Q: What are the two sequences?

A: The target comes from a multiphosphoryl transfer protein of unclassified Chloroflexota, and may be a single domain of it: MTSHDLVFRDRYGLHPRAAMRIQQTAGAFRSRVTIQSVTAGGAPVEARSMISLVSAGIRQGDTIRLAAEGEDEAAAVAALRALIEQGVCHP

The starting binder is a nanobody, numbered sequentially rather than by an antibody scheme: EVQLVESGGGLVQAGGSLRLSCAASGSFGEIAYMGWYRQAPGKQRVVVASINSGGIPEYSNSVKGRFTISRDNAKNTVYLQMNSLKPEDTAVYYCWLLDFDYNEYWGQGTQVTVSS

Structure prediction before any mutation:
Amino acid sequence: MTSHDLVFRDRYGLHPRAAMRIQQTAGAFRSRVTIQSVTAGGAPVEARSMISLVSAGIRQGDTIRLAAEGEDEAAAVAALRALIEQGVCHP
Amino acid sequence: EVQLVESGGGLVQAGGSLRLSCAASGSFGEIAYMGWYRQAPGKQRVVVASINSGGIPEYSNSVKGRFTISRDNAKNTVYLQMNSLKPEDTAVYYCWLLDFDYNEYWGQGTQVTVSS
């Protein structure tokens, strides 16, 4: 398992369009990817679940934890980290 | 112009059932998701159910086992079968569409009222 904590950067939080970008990025990898709000204290949610992502309560400026487990876990975390650091839809 | 038209809302007693429909028309991209959100009085709008381009449904925890989402791809229509309704399900239900071009569309809403 590989994990990385970072600040979530989208002016409107983790809305459906942002969730779909995250899902499509995670879908390029075989690893199981989760996102957890460290700020809100919720459980990790599957990056491939639209319902779980939009329900997680993640907002601009929250600290989140990306985690991946699988043969390409490091690449998955790196790709999602890069997507989120530049602002997912609204930098 | 894109239109999402909801129907099937109404008043029902607790334990009853309703079936919502939503037809999408107009110039939208290939559908990635269709689904339903609801907004109870004084509350924020929250997701209820979604169904993706592959027909895979997802549900919020509050409706799992009671609601079933389905779609008719030929008609660009999504349905929500709501069984075992509770007063807590009282809300305006909004149809929602997200296409692969990252455009979001919303219906005007249909009222569902569950009396005890």
């Amino acid at each position: 398992m590989t994990s990385h904590d970072l600040v979530f950067r989208d002016r409107y939080g983790l809305h459906p369009r942002a969730a779909m970008r995250i899902q499509q990025t995670a879908g390029a990898f075989r690893s199981r990817v989760t996102i957890q709000s460290v700020t809100a204290g919720g459980a990790p949610v599957e990056a491939r679940s639209m319902i779980s992502l939009v329900s997680a309560g993640i907002r601009q400026g929250d600290t989140i934890r990306l985690a991946a487990e699988g043969e390409d876990e490091a690449a998955a975390v790196a790709a999602l980290r890069a997507l989120i650091e530049q602002g997912v839809c609204h930098p | 112009e894109v239109q999402l038209v909801e129907s099937g809302g109404g008043l029902v007693q607790a334990g009853g059932s309703l079936r919502l429909s939503c037809a999408a028309s107009g110039s939208f991209g290939e559908i990635a998701y269709m689904g339903w959100y609801r907004q109870a009085p004084g509350k924020q709008r929250v997701v209820v159910a979604s169904i993706n381009s592959g027909g895979i449904p997802e549900y919020s925890n509050s409706v799992k086992g009671r609601f079933t989402i389905s779609r008719d791809n030929a008609k660009n229509t999504v349905y929500l079968q709501m069984n075992s309704l509770k007063p807590e399900d009282t809300a305006v239900y909004y149809c929602w569409l997200l296409d692969f071009d990252y455009n979001e569309y919303w219906g005007q809403g249909t009222q569902v009222t569950v009396s005890s």

All structures and binding outcomes here are computed, not measured.

Q: Where does the nanobody sit?

A: On a largely helical patch of the target: P16, R17, M20, R21, Q23 and Q24 in one stretch, S49, M50, I51 and V54 in another. The binder's CDR3 covers the first through W96, L98, Y102 and E104. In CDR1, A32 and Y33 meet target M20, and Y33 also reaches M50 and Q23. CDR2 residues S50 and E58, with framework V47, face the second stretch.

Q: What do E58→L and L98→V do?

A: The design ranks far worse than its parent sequence, the starting nanobody. E58 hydrogen-bonds to target S49 and the M50 backbone, which leucine's side chain cannot do. L98 rests against target P16 and M20, and valine has less reach. The variant cannot be placed reliably, and either edit could be responsible.

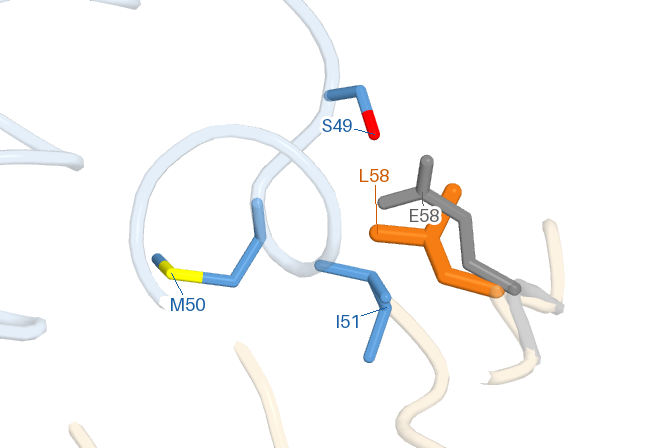
E58→L overlaid on the parent's pose near target S49, M50 and I51, with the old side chain gray, the new one orange and target residues blue. These views use one predicted model apiece and draw its polar contacts as dashes; the text counts only contacts that most of the models share.

Q: What about E58→G with E104→M?

A: Predicted affinity falls sharply. Glycine gives up E58's hydrogen bonds and only grazes target I51, which binder S50 also stops touching. M104 keeps target P16 but loses R17, a natural partner for glutamate's negative charge.

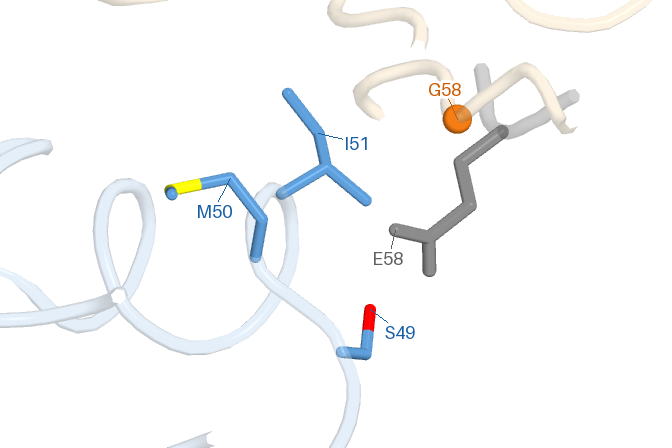
E58→G beside target S49, M50 and I51.

Q: And Y102→W with E104→W?

A: The pair is predicted to be very harmful, with no dependable pose. In the parent sequence, Y102 lies against target M20 and R21, and E104 against P16 and R17. Two tryptophans may crowd this surface, and they remove a negative charge near the arginines.

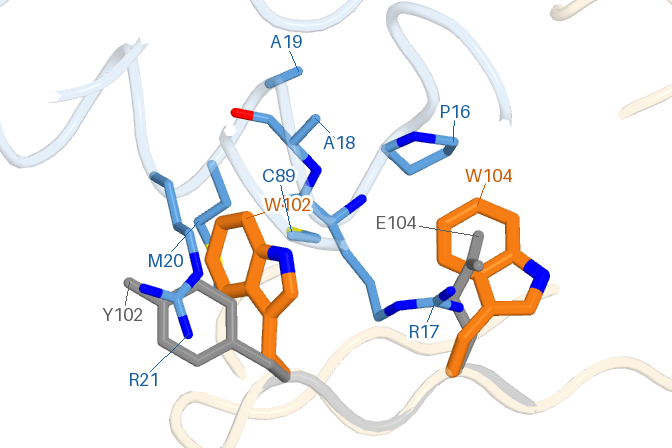
Y102→W and E104→W overlaid on the parent's pose, near target P16, R17, M20 and R21.

Q: How does Y33→I with E58→I fare?

A: It is computed to be strongly unfavorable. Isoleucine replaces both the ring that meets target M20, M50 and Q23 and the carboxylate that bonds to S49 and M50. The binder's placement becomes uncertain, so the new contacts are unknown.

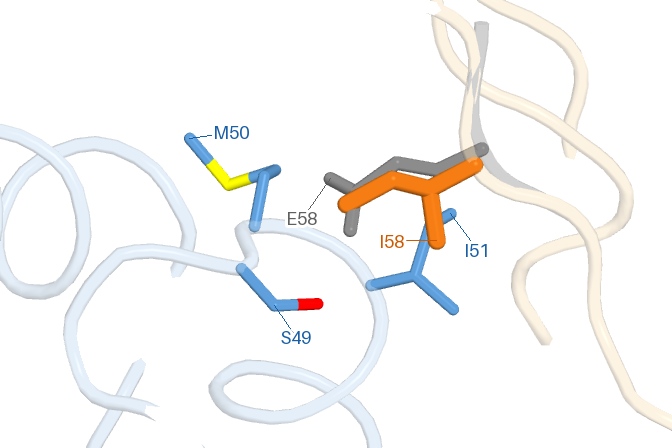
E58→I overlaid on the parent's pose, beside target S49, M50 and I51.

Q: What happens with W96→I and F100→Y in CDR3?

A: This design ranks better and becomes the parent sequence. I96 keeps target P16 but gives up M50, while Y100 settles against M20, which F100 only brushed. Binder Y37 gains P16, Y102 gains R17, and E104 adds a hydrogen bond to the R17 backbone, though binder S50 loses I51. A smaller residue at 96 may let the loop seat more closely, but neither edit is tested alone.

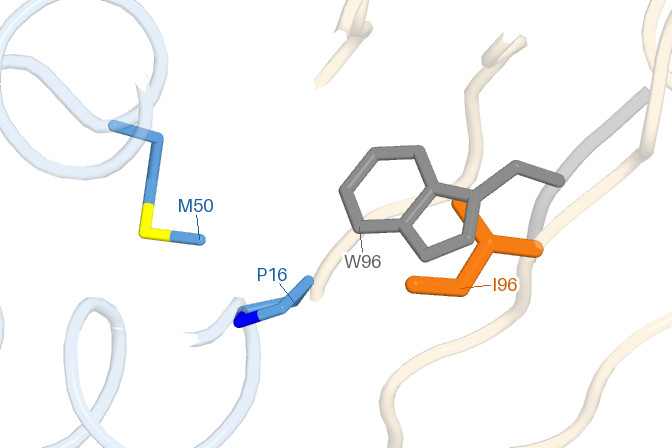
W96→I beside target P16 and M50.

Q: What follows from E58→F and Y100→M?

A: They are predicted to destabilize the complex severely, leaving its arrangement unresolved. Phenylalanine cannot accept the hydrogen bonds from target S49 and M50, and methionine replaces the ring resting on target M20.

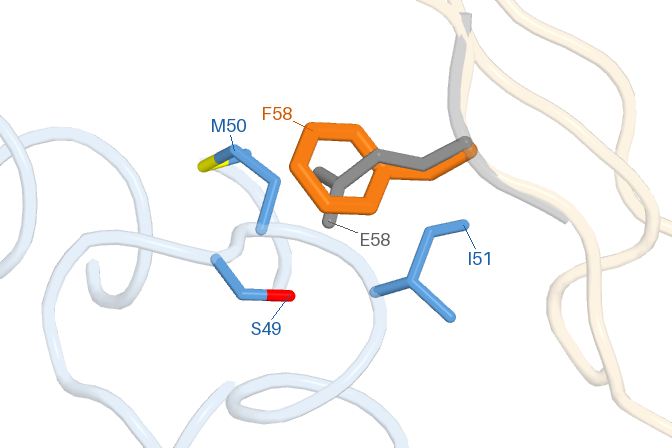
E58→F overlaid on the parent's pose, beside target S49, M50 and I51.

Q: What does Y102→R do alone?

A: Predicted affinity falls steeply. Y102 spans target R17, M20, R21 and Q24, whereas arginine keeps only R21 and brings positive charge close to positive charge. Binder A32 and Y100 also lose M20. Repulsion and the missing ring probably both contribute.

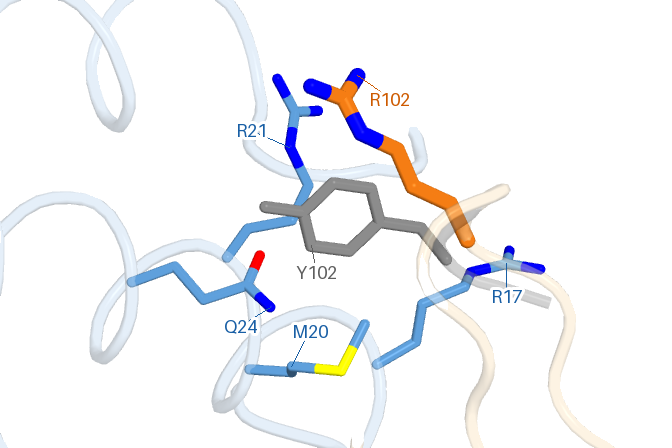
Y102→R among target R17, M20, R21 and Q24.

Q: And Y102→D together with E104→L?

A: The design ranks much worse, and no trustworthy pose emerges. Aspartate's charge might suit the target's arginines, but it is too short to cover the surface tyrosine does. Leucine also removes the carboxylate near target R17, so this is no clean test of charge at 102.

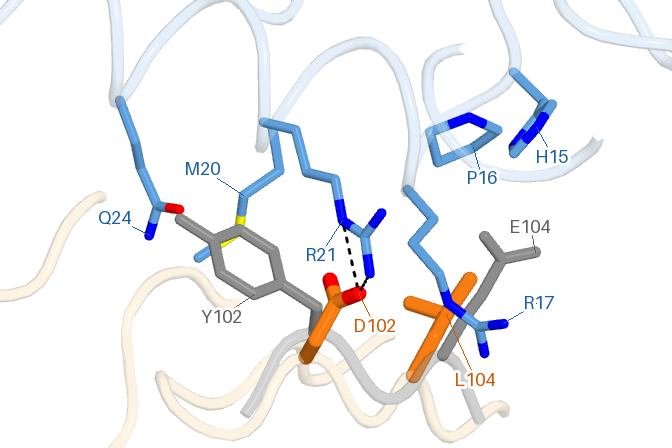
Y102→D and E104→L near target P16, R17, M20, R21 and Q24.

Q: What comes of Y33→M and E104→M?

A: These edits are computed to be highly unfavorable. Flexible methionines replace the ring against target M20 and M50 and the glutamate bonded to the R17 backbone. With the binder's position in doubt, the contacts cannot show which loss matters more.

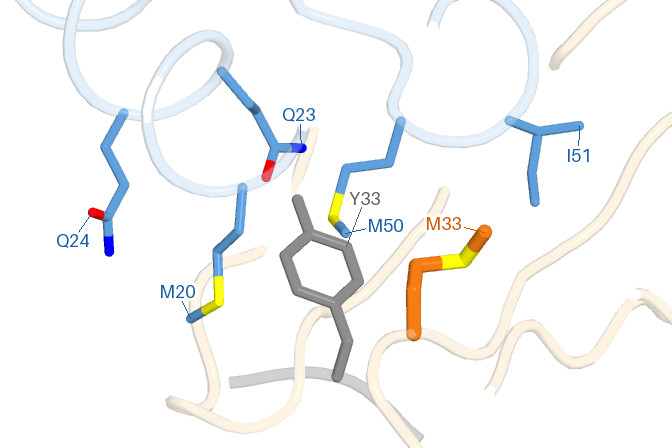
Y33→M near target M20, Q23, Q24, M50 and I51.

Q: What about Y33→F alone?

A: It is predicted to be helpful, and is carried into the parent sequence. The hydrogen bond to target Q23 disappears, but the ring now lies against Q23 as well as M20 and M50, and binder S50 regains target I51. The hydroxyl appears dispensable, perhaps because a wholly nonpolar ring fits better by the methionines.

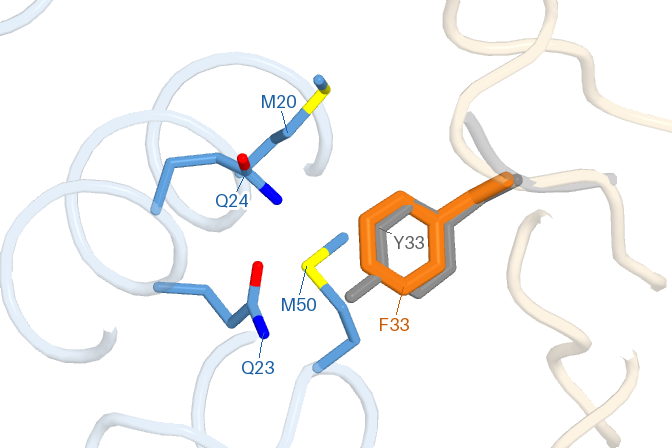
Y33→F among target M20, Q23, Q24 and M50.

Q: How do F33→M and Y59→I compare?

A: Predicted affinity falls a long way. M33 loses target M20 and Q23 and only skims M50, while CDR2 position 59 stays marginal to I51. E58 gains a hydrogen bond to the I51 backbone, but binder S50 loses I51 and Y102 loses Q24. The missing ring at 33 is the likelier cause.

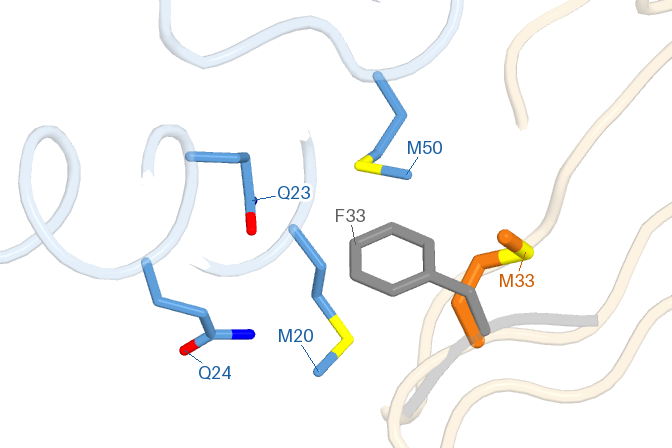
F33→M among target M20, Q23, Q24 and M50.

Q: What do S50→Y and P57→T do in CDR2?

A: They are predicted to stabilize the complex, and both join the parent sequence. Binder S50 reaches only target I51, while tyrosine covers M50 too, plausibly burying more hydrophobic surface. Position 57 has no lasting target contact either way, although removing proline could alter the loop, so the credit remains uncertain.

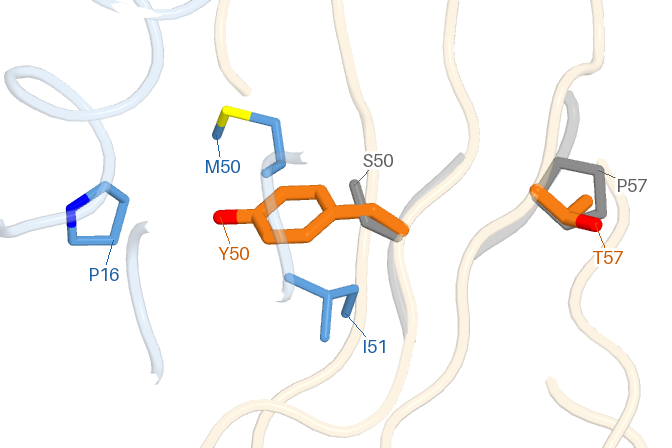
S50→Y and P57→T, with target P16, M50 and I51.

Q: And F33→Y with Y59→W?

A: This design ranks worse. Y33 keeps target M50 but loses M20 and Q23, and W59, like the tyrosine it replaces, hardly reaches I51. An added hydrogen bond from E58 to the I51 backbone does not compensate. The result fits a preference for phenylalanine at 33.

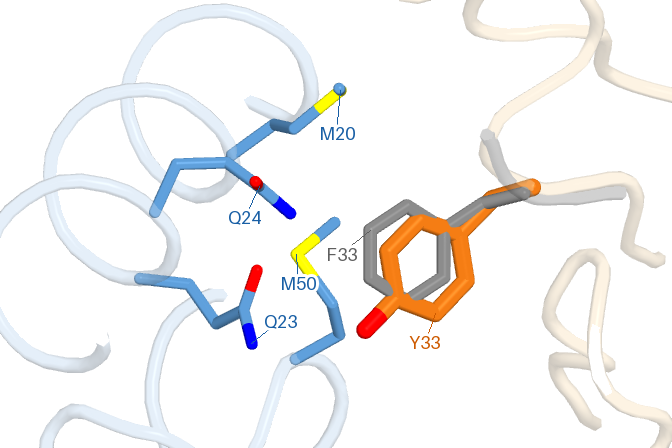
F33→Y among target M20, Q23, Q24 and M50.

Q: What does E58→N do by itself?

A: It is predicted to be very harmful. N58 still touches target I51, but the hydrogen bonds to S49 and the M50 backbone are gone. Asparagine is polar but shorter and uncharged, which suggests this spot, where a target loop enters a helix, needs glutamate's reach, its charge or both.

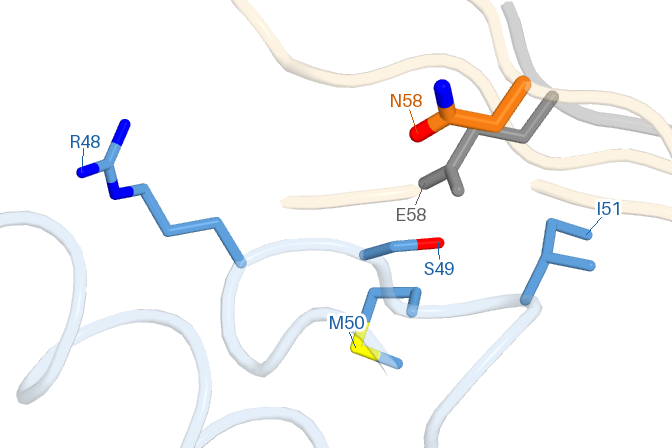
E58→N beside target R48, S49, M50 and I51.

Q: What about E58→I with E104→W?

A: The design ranks far below the parent sequence, without a credible pose. Both glutamates become hydrophobic, removing the carboxylates by target S49 and M50 on one side and R17 on the other. The change at 58 might be enough to explain it.

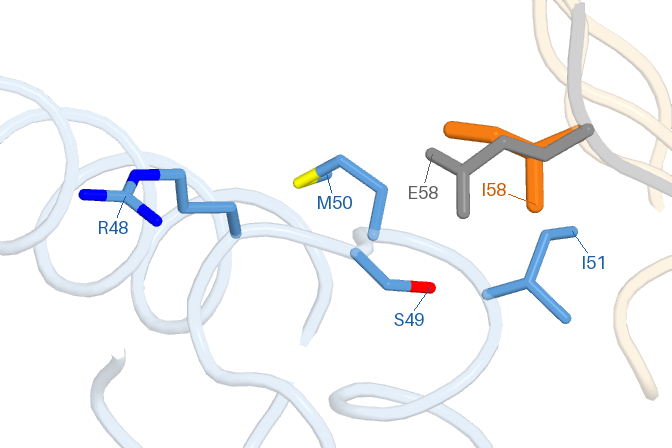
E58→I overlaid on the parent's pose, beside target R48, S49, M50 and I51.

Q: How does I96→L fare?

A: It is predicted to be harmless but no gain, so I96 stays. Both side chains lean on target P16, which seems to accept either branching pattern at this size.

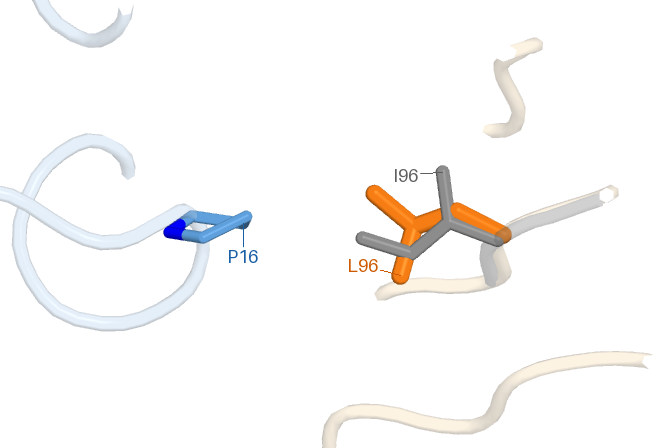
I96→L beside target P16.

Q: And D99→N?

A: Predicted affinity is essentially unchanged, and D99 is kept. Either residue at this CDR3 position only grazes target M20, so the charge appears to matter little. Binder E104 loses its contact with P16 at no evident cost.

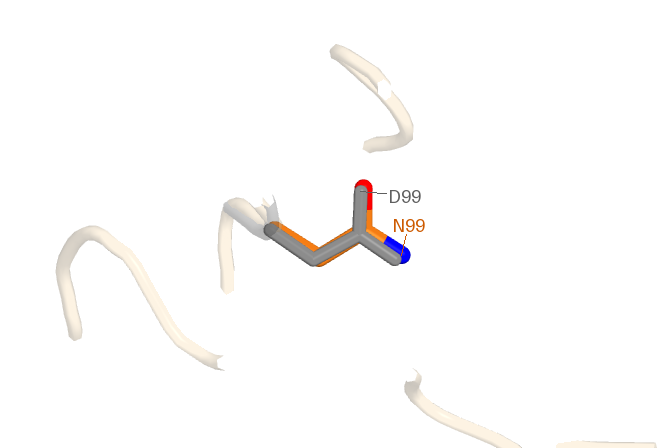
D99→N, with no target residue close enough to be drawn.

Q: What happens with F33→Y and D99→G?

A: The pair is computed to be unfavorable. Y33 holds target M20 and M50 but loses Q23, and G99 remains peripheral. Binder Y100 loses M20 and Y102 loses Q24, though E58 gains a bond to the I51 backbone. Glycine may loosen CDR3, adding to any cost of the restored hydroxyl.

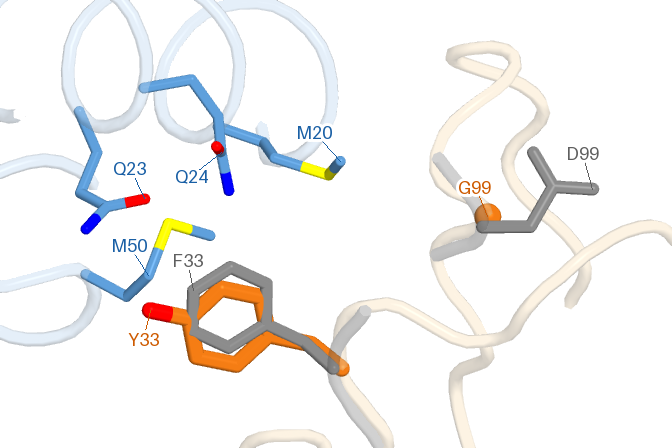
F33→Y among target M20, Q23, Q24 and M50.

Q: What about Y50→W with Y102→F?

A: The design ranks worse. W50 adds target P16 to M50 and I51, and F102 keeps R17, M20, R21 and Q24, so the contacts do not explain the decline. Tryptophan's bulk or the missing hydroxyl at 102 could be involved.

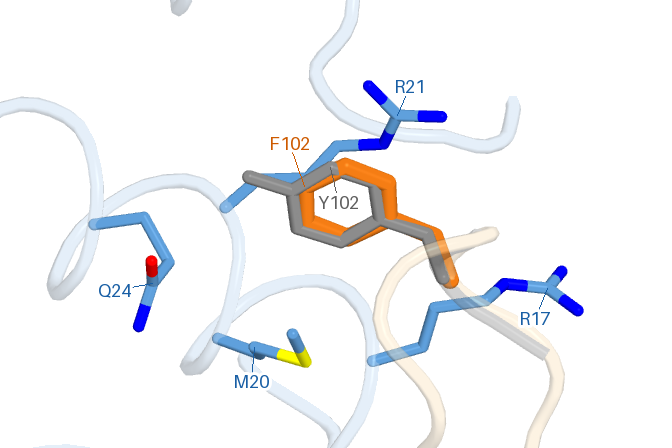
Y102→F among target R17, M20, R21 and Q24.

Q: Which design is best overall?

A: The one carrying Y33→F, S50→Y, P57→T, W96→I and F100→Y. It ranks far better than the start, and its interface is predicted with confidence: EVQLVESGGGLVQAGGSLRLSCAASGSFGEIAFMGWYRQAPGKQRVVVAYINSGGITEYSNSVKGRFTISRDNAKNTVYLQMNSLKPEDTAVYYCILLDYDYNEYWGQGTQVTVSS

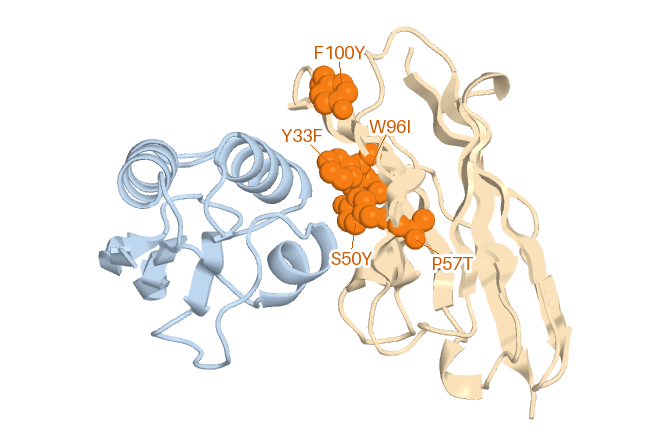
The whole final complex, with the target pale blue, the binder pale orange and side chains that differ from the start as orange spheres.

Q: What does this target want from a binder?

A: The predictions favor hydrophobic coverage flanked by glutamates. Phenylalanine at 33 meets target M20, Q23 and M50, and tyrosine at 50 covers M50 and I51. Isoleucine or leucine at 96 suits P16. Binder A32, L98 and Y100 surround target M20 and V47 meets I51 and V54, though none is tested alone.

They also favor keeping E58 for its hydrogen bonds to target S49 and M50, and Y102 across R17, M20, R21 and Q24. E104, bonded to the R17 backbone, looks worth keeping, but is only ever changed alongside another residue.

The things to avoid are replacing E58, even with asparagine, putting positive charge at 102 beside target R21, and losing the ring at 33. Extra bulk is no assured gain, since every design that introduces a tryptophan ranks worse, albeit always with a second edit.